How can a nanobody cover a patch of greasy helical side chains while also satisfying the charged groups and exposed backbone around it? That is the problem posed by this site on an archaeal DUF2073 domain-containing protein.

Target sequence: MKIEIISEKVTRRLSSSDKVRMIIERVKGKSILVLEERLRPEEQAELIKETMLEIDFRDFNGIEVVTLNGEKKGGKITVVAPSDIVEVTREGDMISLMYVAGCIK

Starting nanobody: QVKLEESGGGLVQAGGSLRLSCAASGRSFSRYQLGWFRQTPGKERELVAAIDSENDYTHYADSVKGRFTISRDNAKSTVYLQMNSLKPEDTAVYYCAASSRGSRGGYWGPGTQVTVSS

Predicted starting complex, target first:
Amino acid sequence: MKIEIISEKVTRRLSSSDKVRMIIERVKGKSILVLEERLRPEEQAELIKETMLEIDFRDFNGIEVVTLNGEKKGGKITVVAPSDIVEVTREGDMISLMYVAGCIK
Amino acid sequence: QVKLEESGGGLVQAGGSLRLSCAASGRSFSRYQLGWFRQTPGKERELVAAIDSENDYTHYADSVKGRFTISRDNAKSTVYLQMNSLKPEDTAVYYCAASSRGSRGGYWGPGTQVTVSS
Repeated sequence: MKIEIISEKVTRRLSSSDKVRMIIERVKGKSILVLEERLRPEEQAELIKETMLEIDFRDFNGIEVVTLNGEKKGGKITVVAPSDIVEVTREGDMISLMYVAGCIK
Repeated sequence: QVKLEESGGGLVQAGGSLRLSCAASGRSFSRYQLGWFRQTPGKERELVAAIDSENDYTHYADSVKGRFTISRDNAKSTVYLQMNSLKPEDTAVYYCAASSRGSRGGYWGPGTQVTVSS
């Protein structure tokens, strides 16, 4: 399992479809992603689509998507994580990741 | 855990409308991403529409855009599919599905038949 922090410079040149595909592939590989952006509405919609299409596959148990939306344009962060490894929560300006019971041994 | 049960299927003439409901029982309905799938005999199951748990972002298959609307009522633990301008090609068994944030796997209803006559 890895935590991958991906700069906006990397994602800026990706199409929305390629960005979503990258997110899904890395989370299926058990990576926790930290993106320096807020996903666009069409990217959110495609992520929902891809998540629902994966609902029957045993090697994918869903994703957690949490965004810190700054009051201004700067400082936006999106965390995407595999749901079977961590629970991701937001309280105000903080994102917390908690290991899911039974995933660590 | 959640149990899902679809209702509202039936026979309808082409051009008509039908509203599917999917009642959920169990805890934490508001945390689920919800969707409607459909399947015709001999074909793979198709995602028709989906709605997320937090921001109500929606997705629709191209074949139903502008005709179908997914919505949810968290107070009633129910997801809906409003189907307008129905075509014979929409004939299928429709399944409600839920994917929980932070839980493993998904949940499926038993399905409801929709038949659109020409």

Numbering runs sequentially along each chain, rather than by an antibody scheme, and CDR1 to CDR3 are the nanobody's binding loops. All structures and effects come from comparing computed models, not from measurement. Every swap is in the binder, and each variant is judged against the parent sequence, the best design up to that point.

## Variant 1: CDR1 and CDR2

What follows from G35L with E54I?

Result: The pair is predicted to destabilize the complex severely. In the parent sequence, Gly35 grazes target Met52 and Glu54 grazes target Val65. The variant has no reliable pose, so its contacts cannot show which swap is responsible.

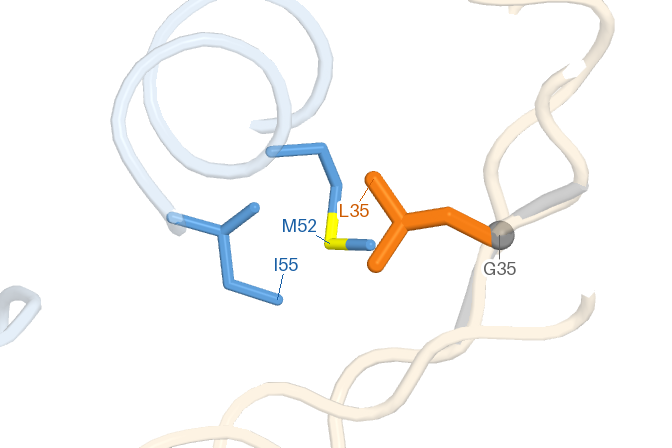
G35L, laid onto the earlier pose near target Met52 and Ile55, with the old side chain gray, the new one orange and target residues blue. In every panel, a dashed line is a polar contact in that particular model; the text goes by what most predictions agree on, which may be fewer bonds.

## Variant 2: CDR1 and CDR2

How do Q33I, D52S and D56G fare together?

Result: They are predicted to boost binding, and all three enter the parent sequence. Ile33 packs against target Thr51 and Met52, which glutamine only brushed. Ser52 keeps aspartate's contact with target Ile48, perhaps helpfully removing a charge from a greasy surface, while position 56 makes no lasting contact either way. Binder Arg31 gains a salt bridge to target Glu64, and Arg101 one to target Glu87. The credit cannot be divided here.

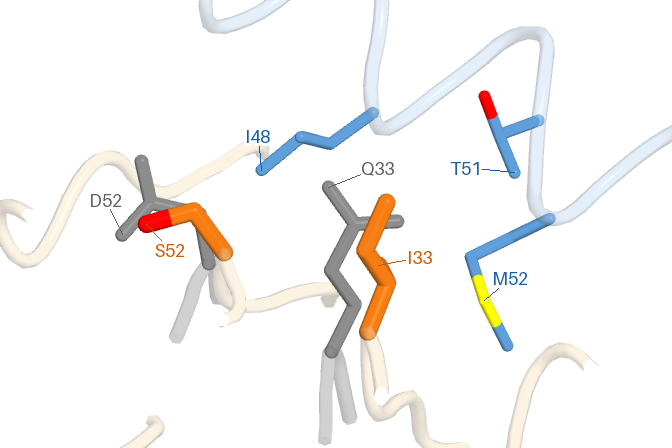
Q33I and D52S beside target Ile48, Thr51 and Met52.

## Variant 3: Glycines in CDR3

What do S100G and R101G do?

Result: This variant is predicted to bind better and becomes the parent sequence. Position 100 gives up a hydrogen bond to the backbone of target Asn61, and position 101 its salt bridges to target Glu64 and Glu87. Instead, the backbones of Gly101 and Gly102 hydrogen-bond to that Glu64, and Ser99 packs on target Ile55. Glycine may let the loop settle closer.

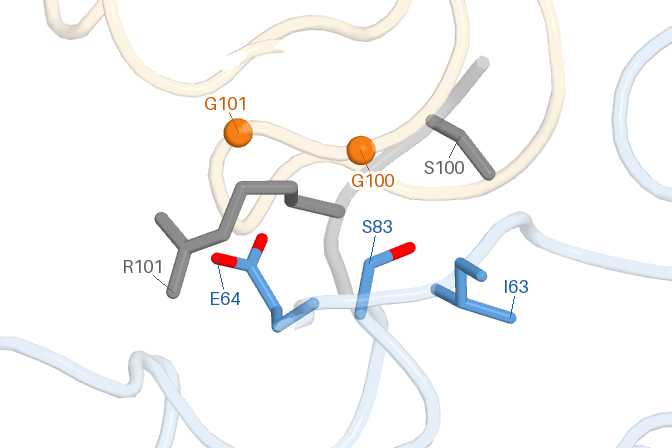
S100G and R101G, with the old binder laid onto the new pose, near target Ile63, Glu64 and Ser83.

## Variant 4: A ring and a loop

What about Y57F, G102P and R104N?

Result: The calculation disfavors the set. Phe57 rests on target Pro41 and Gln44 as tyrosine does, and position 104 stays peripheral. Pro102 meets target Val100 but loses the backbone bond to target Glu64. Proline stiffens a loop and lacks an amide hydrogen, a plausible but unisolated cause.

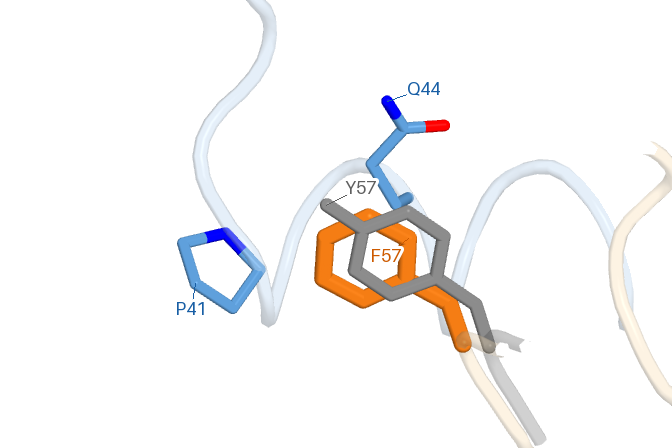
Y57F beside target Pro41 and Gln44.

## Variant 5: Position 51

Does I51Y matter?

Result: Predicted binding is essentially unchanged, and the parent sequence stays. Either side chain only skims target Ile48, so the larger ring seems to add little. Elsewhere, binder Asn55 gains a hydrogen bond to target Gln44, while Arg31 loses its salt bridge to target Glu87.

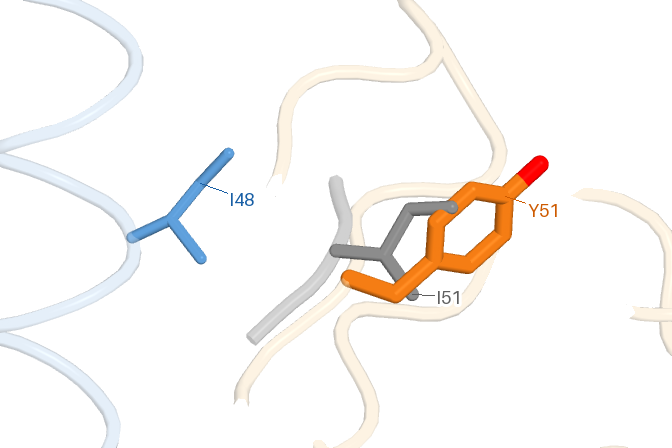
I51Y near target Ile48.

## Variant 6: Position 59

What is the effect of H59G?

Result: This single swap is predicted to diminish binding sharply. His59, in CDR2, lies against Lys49 on the target helix, whereas glycine scarcely reaches target Ala45. Removing the ring probably leaves this part of the helix uncovered.

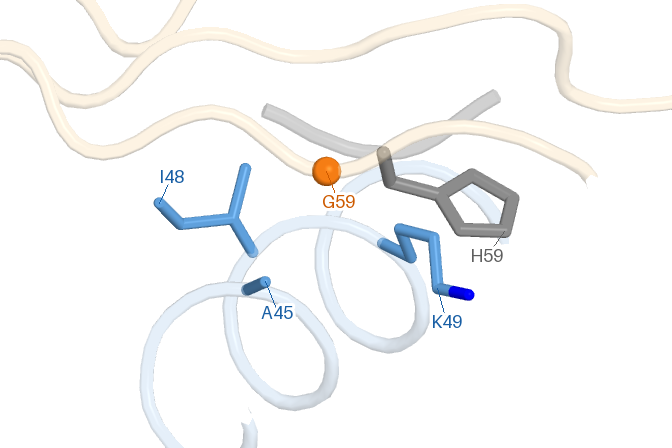
H59G beside target Ala45, Ile48 and Lys49.

## Variant 7: Two larger side chains

How does the complex respond to G35R with Y57W?

Result: It is predicted to be greatly destabilized. Arg35 reaches target Ile55, and Trp57 moves from target Pro41 and Gln44 to Ala45, Ile48 and Lys49. The pose shifts, separating binder Phe37 from target Met52 and binder Leu47 from target Lys49. The added bulk appears to displace existing packing.

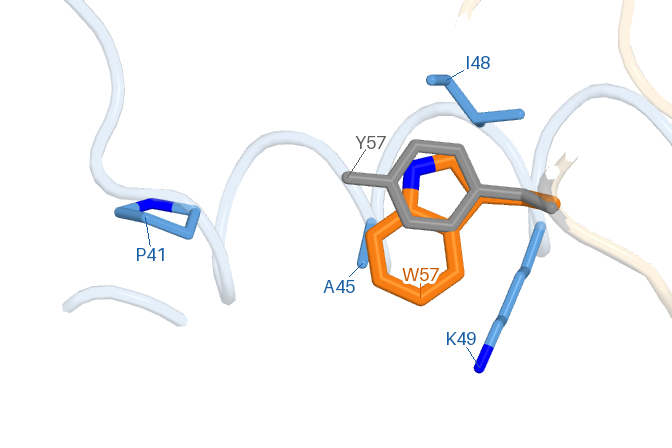
Y57W, with the old binder laid onto the new pose, near target Pro41, Ala45, Ile48 and Lys49.

## Variant 8: Position 33

What happens when I33Q restores the starting residue?

Result: The calculation has no clear preference, so Ile33 remains. Isoleucine packs on target Ile48, Thr51 and Met52, which glutamine touches only lightly. That closer fit apparently counts for little here, a caution against crediting Q33I alone for variant 2.

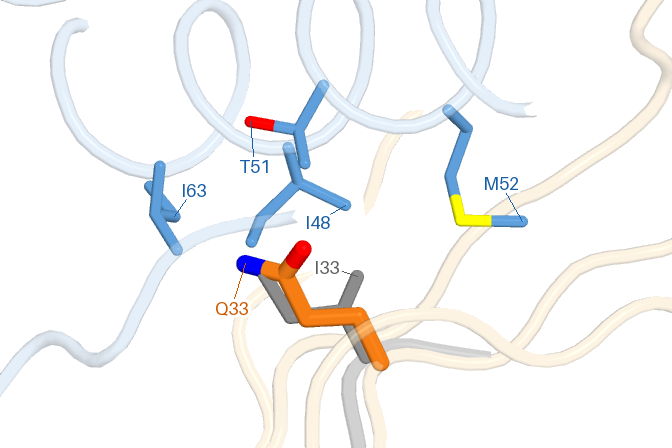
I33Q beside target Ile48, Thr51, Met52 and Ile63.

## Variant 9: Position 103

What does S103G do in CDR3?

Result: It is predicted to stabilize the complex and joins the parent sequence. Both serine and glycine sit at the fringe, near target Asn61 and Asp84. However, the backbone hydrogen bonds of binder Gly101 and Gly102 switch from target Glu64 to target Ser83. The benefit is probably indirect, through the shape the loop can adopt.

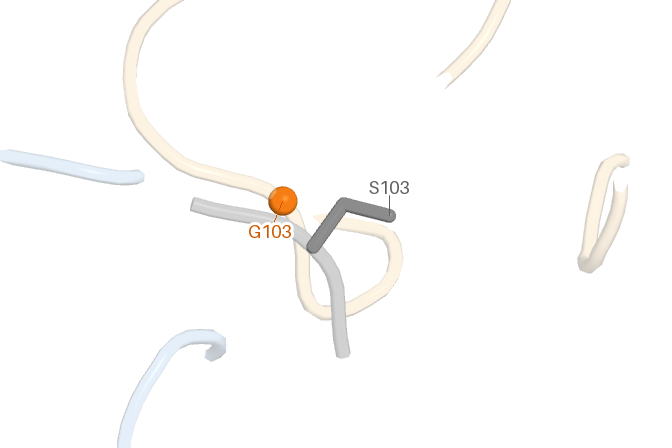
S103G, with no target residue close enough to be drawn.

## Variant 10: CDR2 and CDR3

How do I51L, Y57W and G102Q perform?

Result: The variant is predicted to bind far worse. Leu51 remains marginal, while Trp57 hydrogen-bonds to target Gln44 and packs on target Leu39, Ile48 and Val65. The pose shifts, and binder positions 101, 102 and 105 lose their backbone bonds to target Ser83 and Asn61. The new CDR2 contacts seemingly cannot compensate.

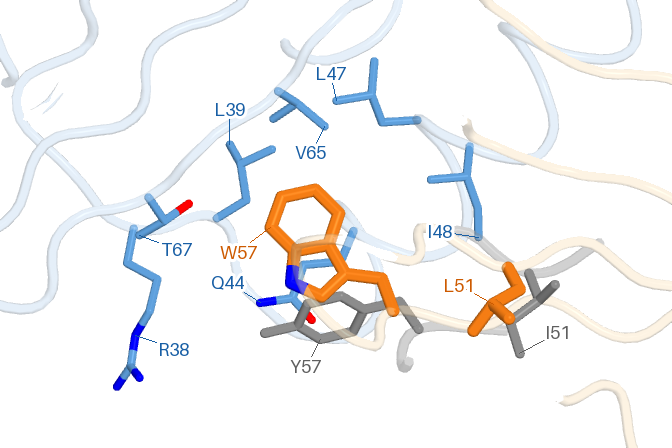
Y57W and I51L near target Leu39, Gln44, Ile48 and Val65.

## Variant 11: Position 99

What comes of S99W?

Result: The calculation strongly disfavors it. Serine packs on target Ile55, whereas tryptophan spreads over target Thr51, Met52, Ile55, Phe60, Asn61 and Gly62 and bonds to the Thr51 backbone. Meanwhile, binder Ala50 loses its packing on target Ile48, and Trp108 on target Asp56. The big ring may wedge the partners apart.

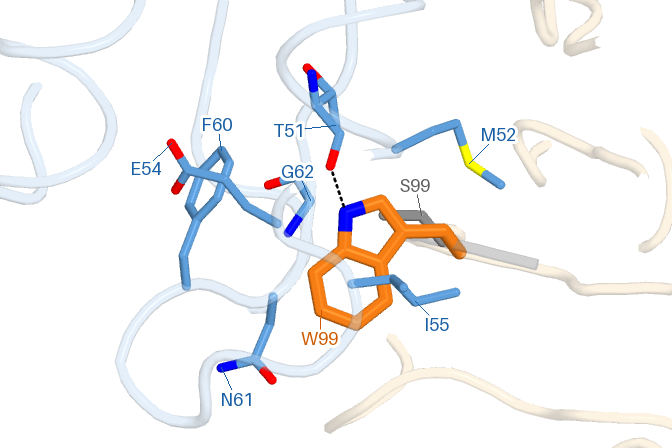
S99W among target Thr51, Met52, Ile55, Phe60, Asn61 and Gly62.

## Variant 12: Position 31

How does R31T fare in CDR1?

Result: Binding is predicted to diminish greatly. Arginine forms salt bridges with target Glu64 and Glu87, which short, neutral threonine cannot replace. The CDR3 backbone bonds to target Ser83 also disappear, suggesting that Arg31 both complements the acidic patch and helps position the neighboring loop.

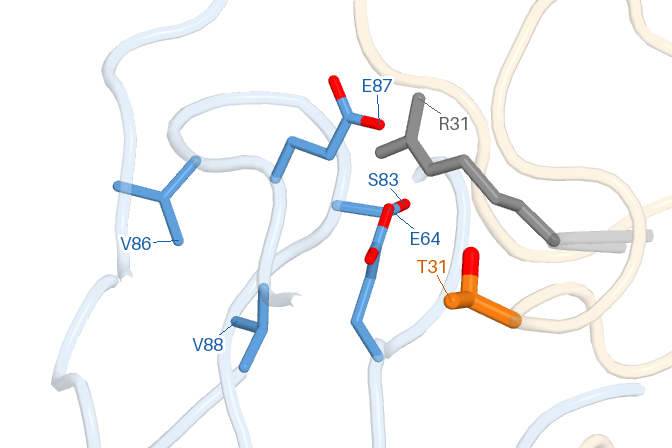
R31T near target Glu64, Ser83 and Glu87.

## Variant 13: Neighbors in CDR2

What do Y57I and T58M change?

Result: The variant is predicted to bind about as well, and is not adopted. Ile57 keeps the packing on target Pro41 and Gln44 and adds Ala45, so an aromatic ring seems unnecessary. Position 58 stays marginal. Two salt bridges vanish without a net penalty: binder Arg31 to target Glu87, and binder Glu54 to target Arg90.

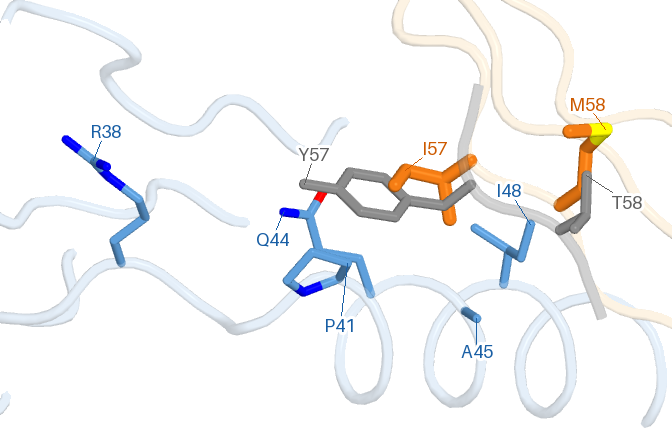
Y57I and T58M near target Pro41, Gln44, Ala45 and Ile48.

## Variant 14: Moving charges

What results from E54S with G101R?

Result: A large destabilization is predicted. Ser54 cannot keep the salt bridge to target Arg90. Arg101 pairs with target Glu64 but gives up the backbone bond to target Ser83, and binder Ile33 loses its packing on target Ile48 and Ile63. Since variant 13 tolerates losing the Arg90 bridge, suspicion leans toward G101R, without proof.

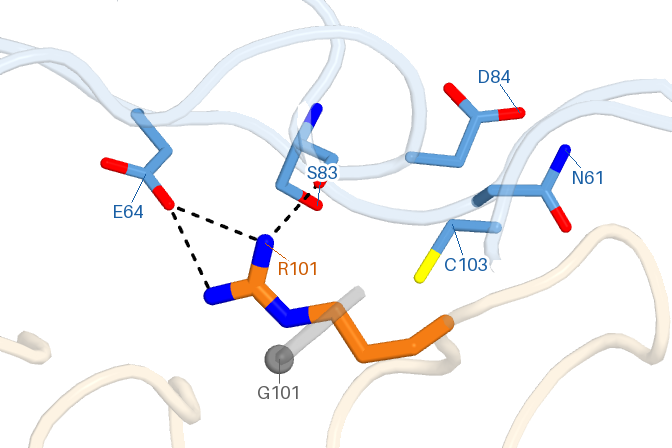
G101R, with the old binder laid onto the new pose, near target Asn61, Glu64, Ser83 and Asp84.

## Variant 15: Three polar swaps

How do R31K, G35N and T58R work together?

Result: They are heavily disfavored by the calculation. No dependable pose emerges, so whether lysine could inherit Arg31's bridges to target Glu64 and Glu87 is unknown. All three variants that enlarge Gly35 fare badly, hinting at little room near target Met52, though each carries other swaps.

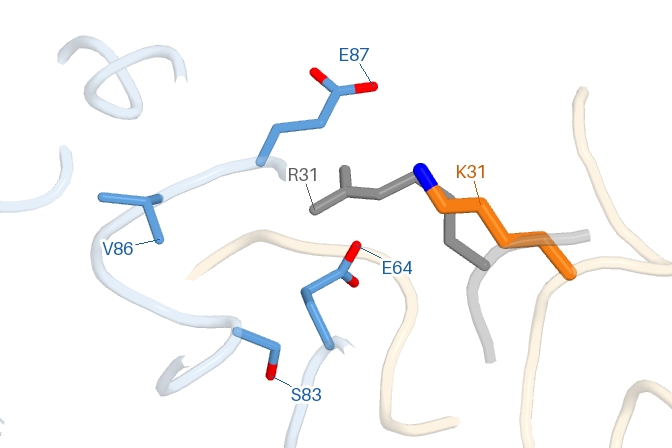
R31K near target Glu64, Ser83, Val86 and Glu87.

## Variant 16: CDR2 and CDR3

What is the outcome of Y57W, G100A and G102N?

Result: Much worse binding is predicted. Trp57 again bonds to target Gln44 and packs on target Leu39, Ile48 and Val65. Ala100 and Asn102 merely brush target Asn61, and position 102 loses its bond to target Ser83. The salt bridges to target Glu87 and Arg90 also go. Either loop could be responsible.

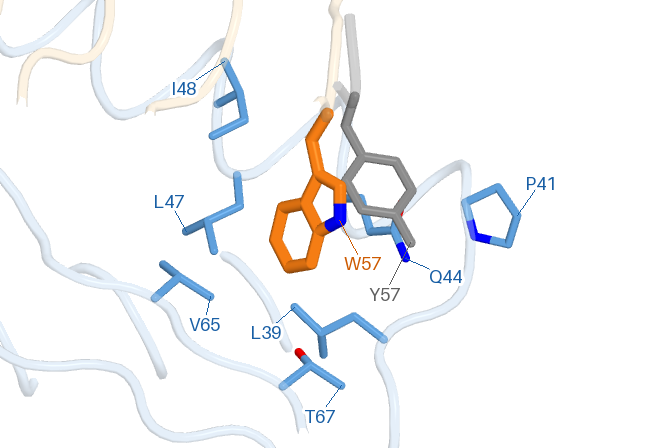
Y57W near target Leu39, Pro41, Gln44, Ile48 and Val65.

## Variant 17: Across two loops

What do T58E, S99G and Y107R produce?

Result: Together they are predicted to diminish binding. Glu58 and Arg107 hardly meet the target, and Gly99 loosens serine's contact with target Ile55. The CDR3 backbone bonds to target Ser83 and Asn61 are lost. Ser99 may help seat the loop, although its swap is not tested alone here.

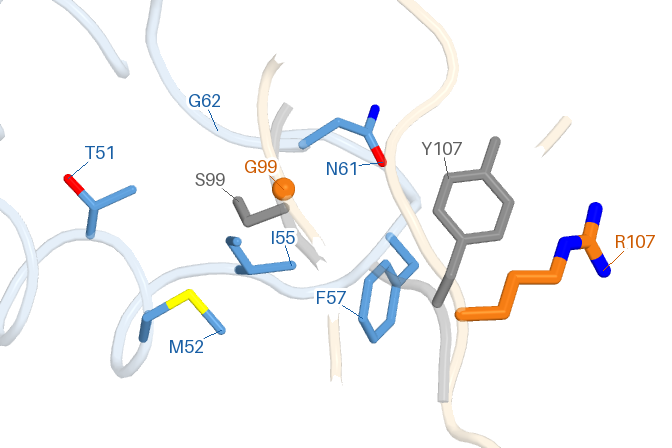
S99G and Y107R near target Ile55, Phe57, Asn61 and Gly62.

## Variant 18: Position 102

What does G102I do by itself?

Result: It is predicted to destabilize the complex substantially. Isoleucine packs on target Val100 but forfeits glycine's backbone bond to target Ser83, and binder Gly100 and Gly103 now bond to target Asn61. Proline, glutamine and asparagine here also accompany losses, so the loop probably needs glycine's conformational freedom.

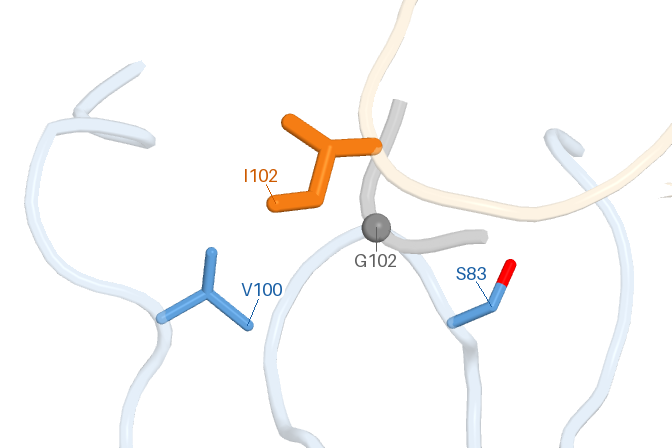
G102I beside target Ser83 and Val100.

## Variant 19: Polar swaps in two loops

How do Y57Q, S99D and G100S fare?

Result: The set is predicted to bind much worse. Gln57 still covers target Pro41 and Gln44. Asp99 leaves target Ile55 to bond with the backbone of target Ile63, and Ser100 bonds to target Ser83 in place of binder Gly101 and Gly102. A rearranged CDR3, with a new negative charge near target Glu64, may explain the loss.

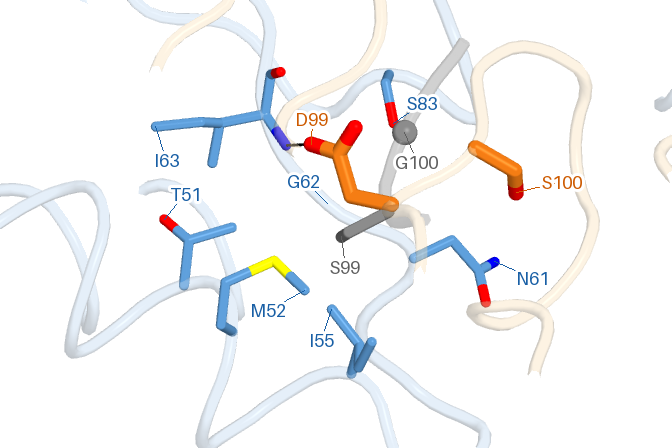
S99D and G100S near target Ile55, Gly62, Ile63 and Ser83.

## What this target wants

The best design is variant 9, carrying Q33I, D52S, D56G, S100G, R101G and S103G. It is predicted to bind far better than the start, with a confidently modelled interface.

Final nanobody: QVKLEESGGGLVQAGGSLRLSCAASGRSFSRYILGWFRQTPGKERELVAAISSENGYTHYADSVKGRFTISRDNAKSTVYLQMNSLKPEDTAVYYCAASGGGGRGGYWGPGTQVTVSS

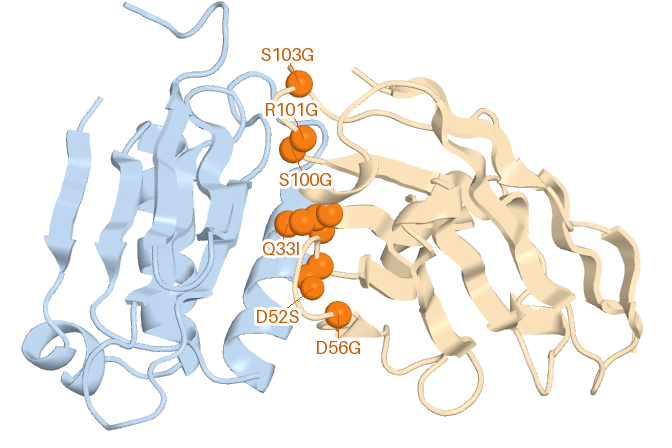
The final complex, with the target pale blue, the binder pale orange and side chains that differ from the start as orange spheres.

The predictions favor keeping the target helix around Ile48, Lys49 and Met52 covered. Binder His59 matters clearly, and lies alongside Ile33, Ala50, Ser52 and framework Phe37 and Leu47 on that helix, while Trp108 meets target Ile55 and Asp56. The framework residues are never varied, so their importance rests on contacts alone. Position 33 accepts glutamine, position 51 accepts tyrosine, and tyrosine or isoleucine at 57 can cover target Pro41 and Gln44.

They also favor the long, positive Arg31 facing target Glu64 and Glu87, whereas the bridge from Glu54 to target Arg90 appears less essential. In CDR3, they prefer a small serine at 99 against target Ile55, followed by glycines at 100 to 103, in a loop whose backbone bonds to target Ser83 and Asn61.

The calculations argue against removing the side chain of His59 or the charge of Arg31, and against bulk at 99 or 102. Enlarging Gly35 and placing tryptophan at 57 also look risky, though both are seen only in combination. At this site, the predictions favor a close fit and a pliable CDR3 over the extra contacts of larger side chains.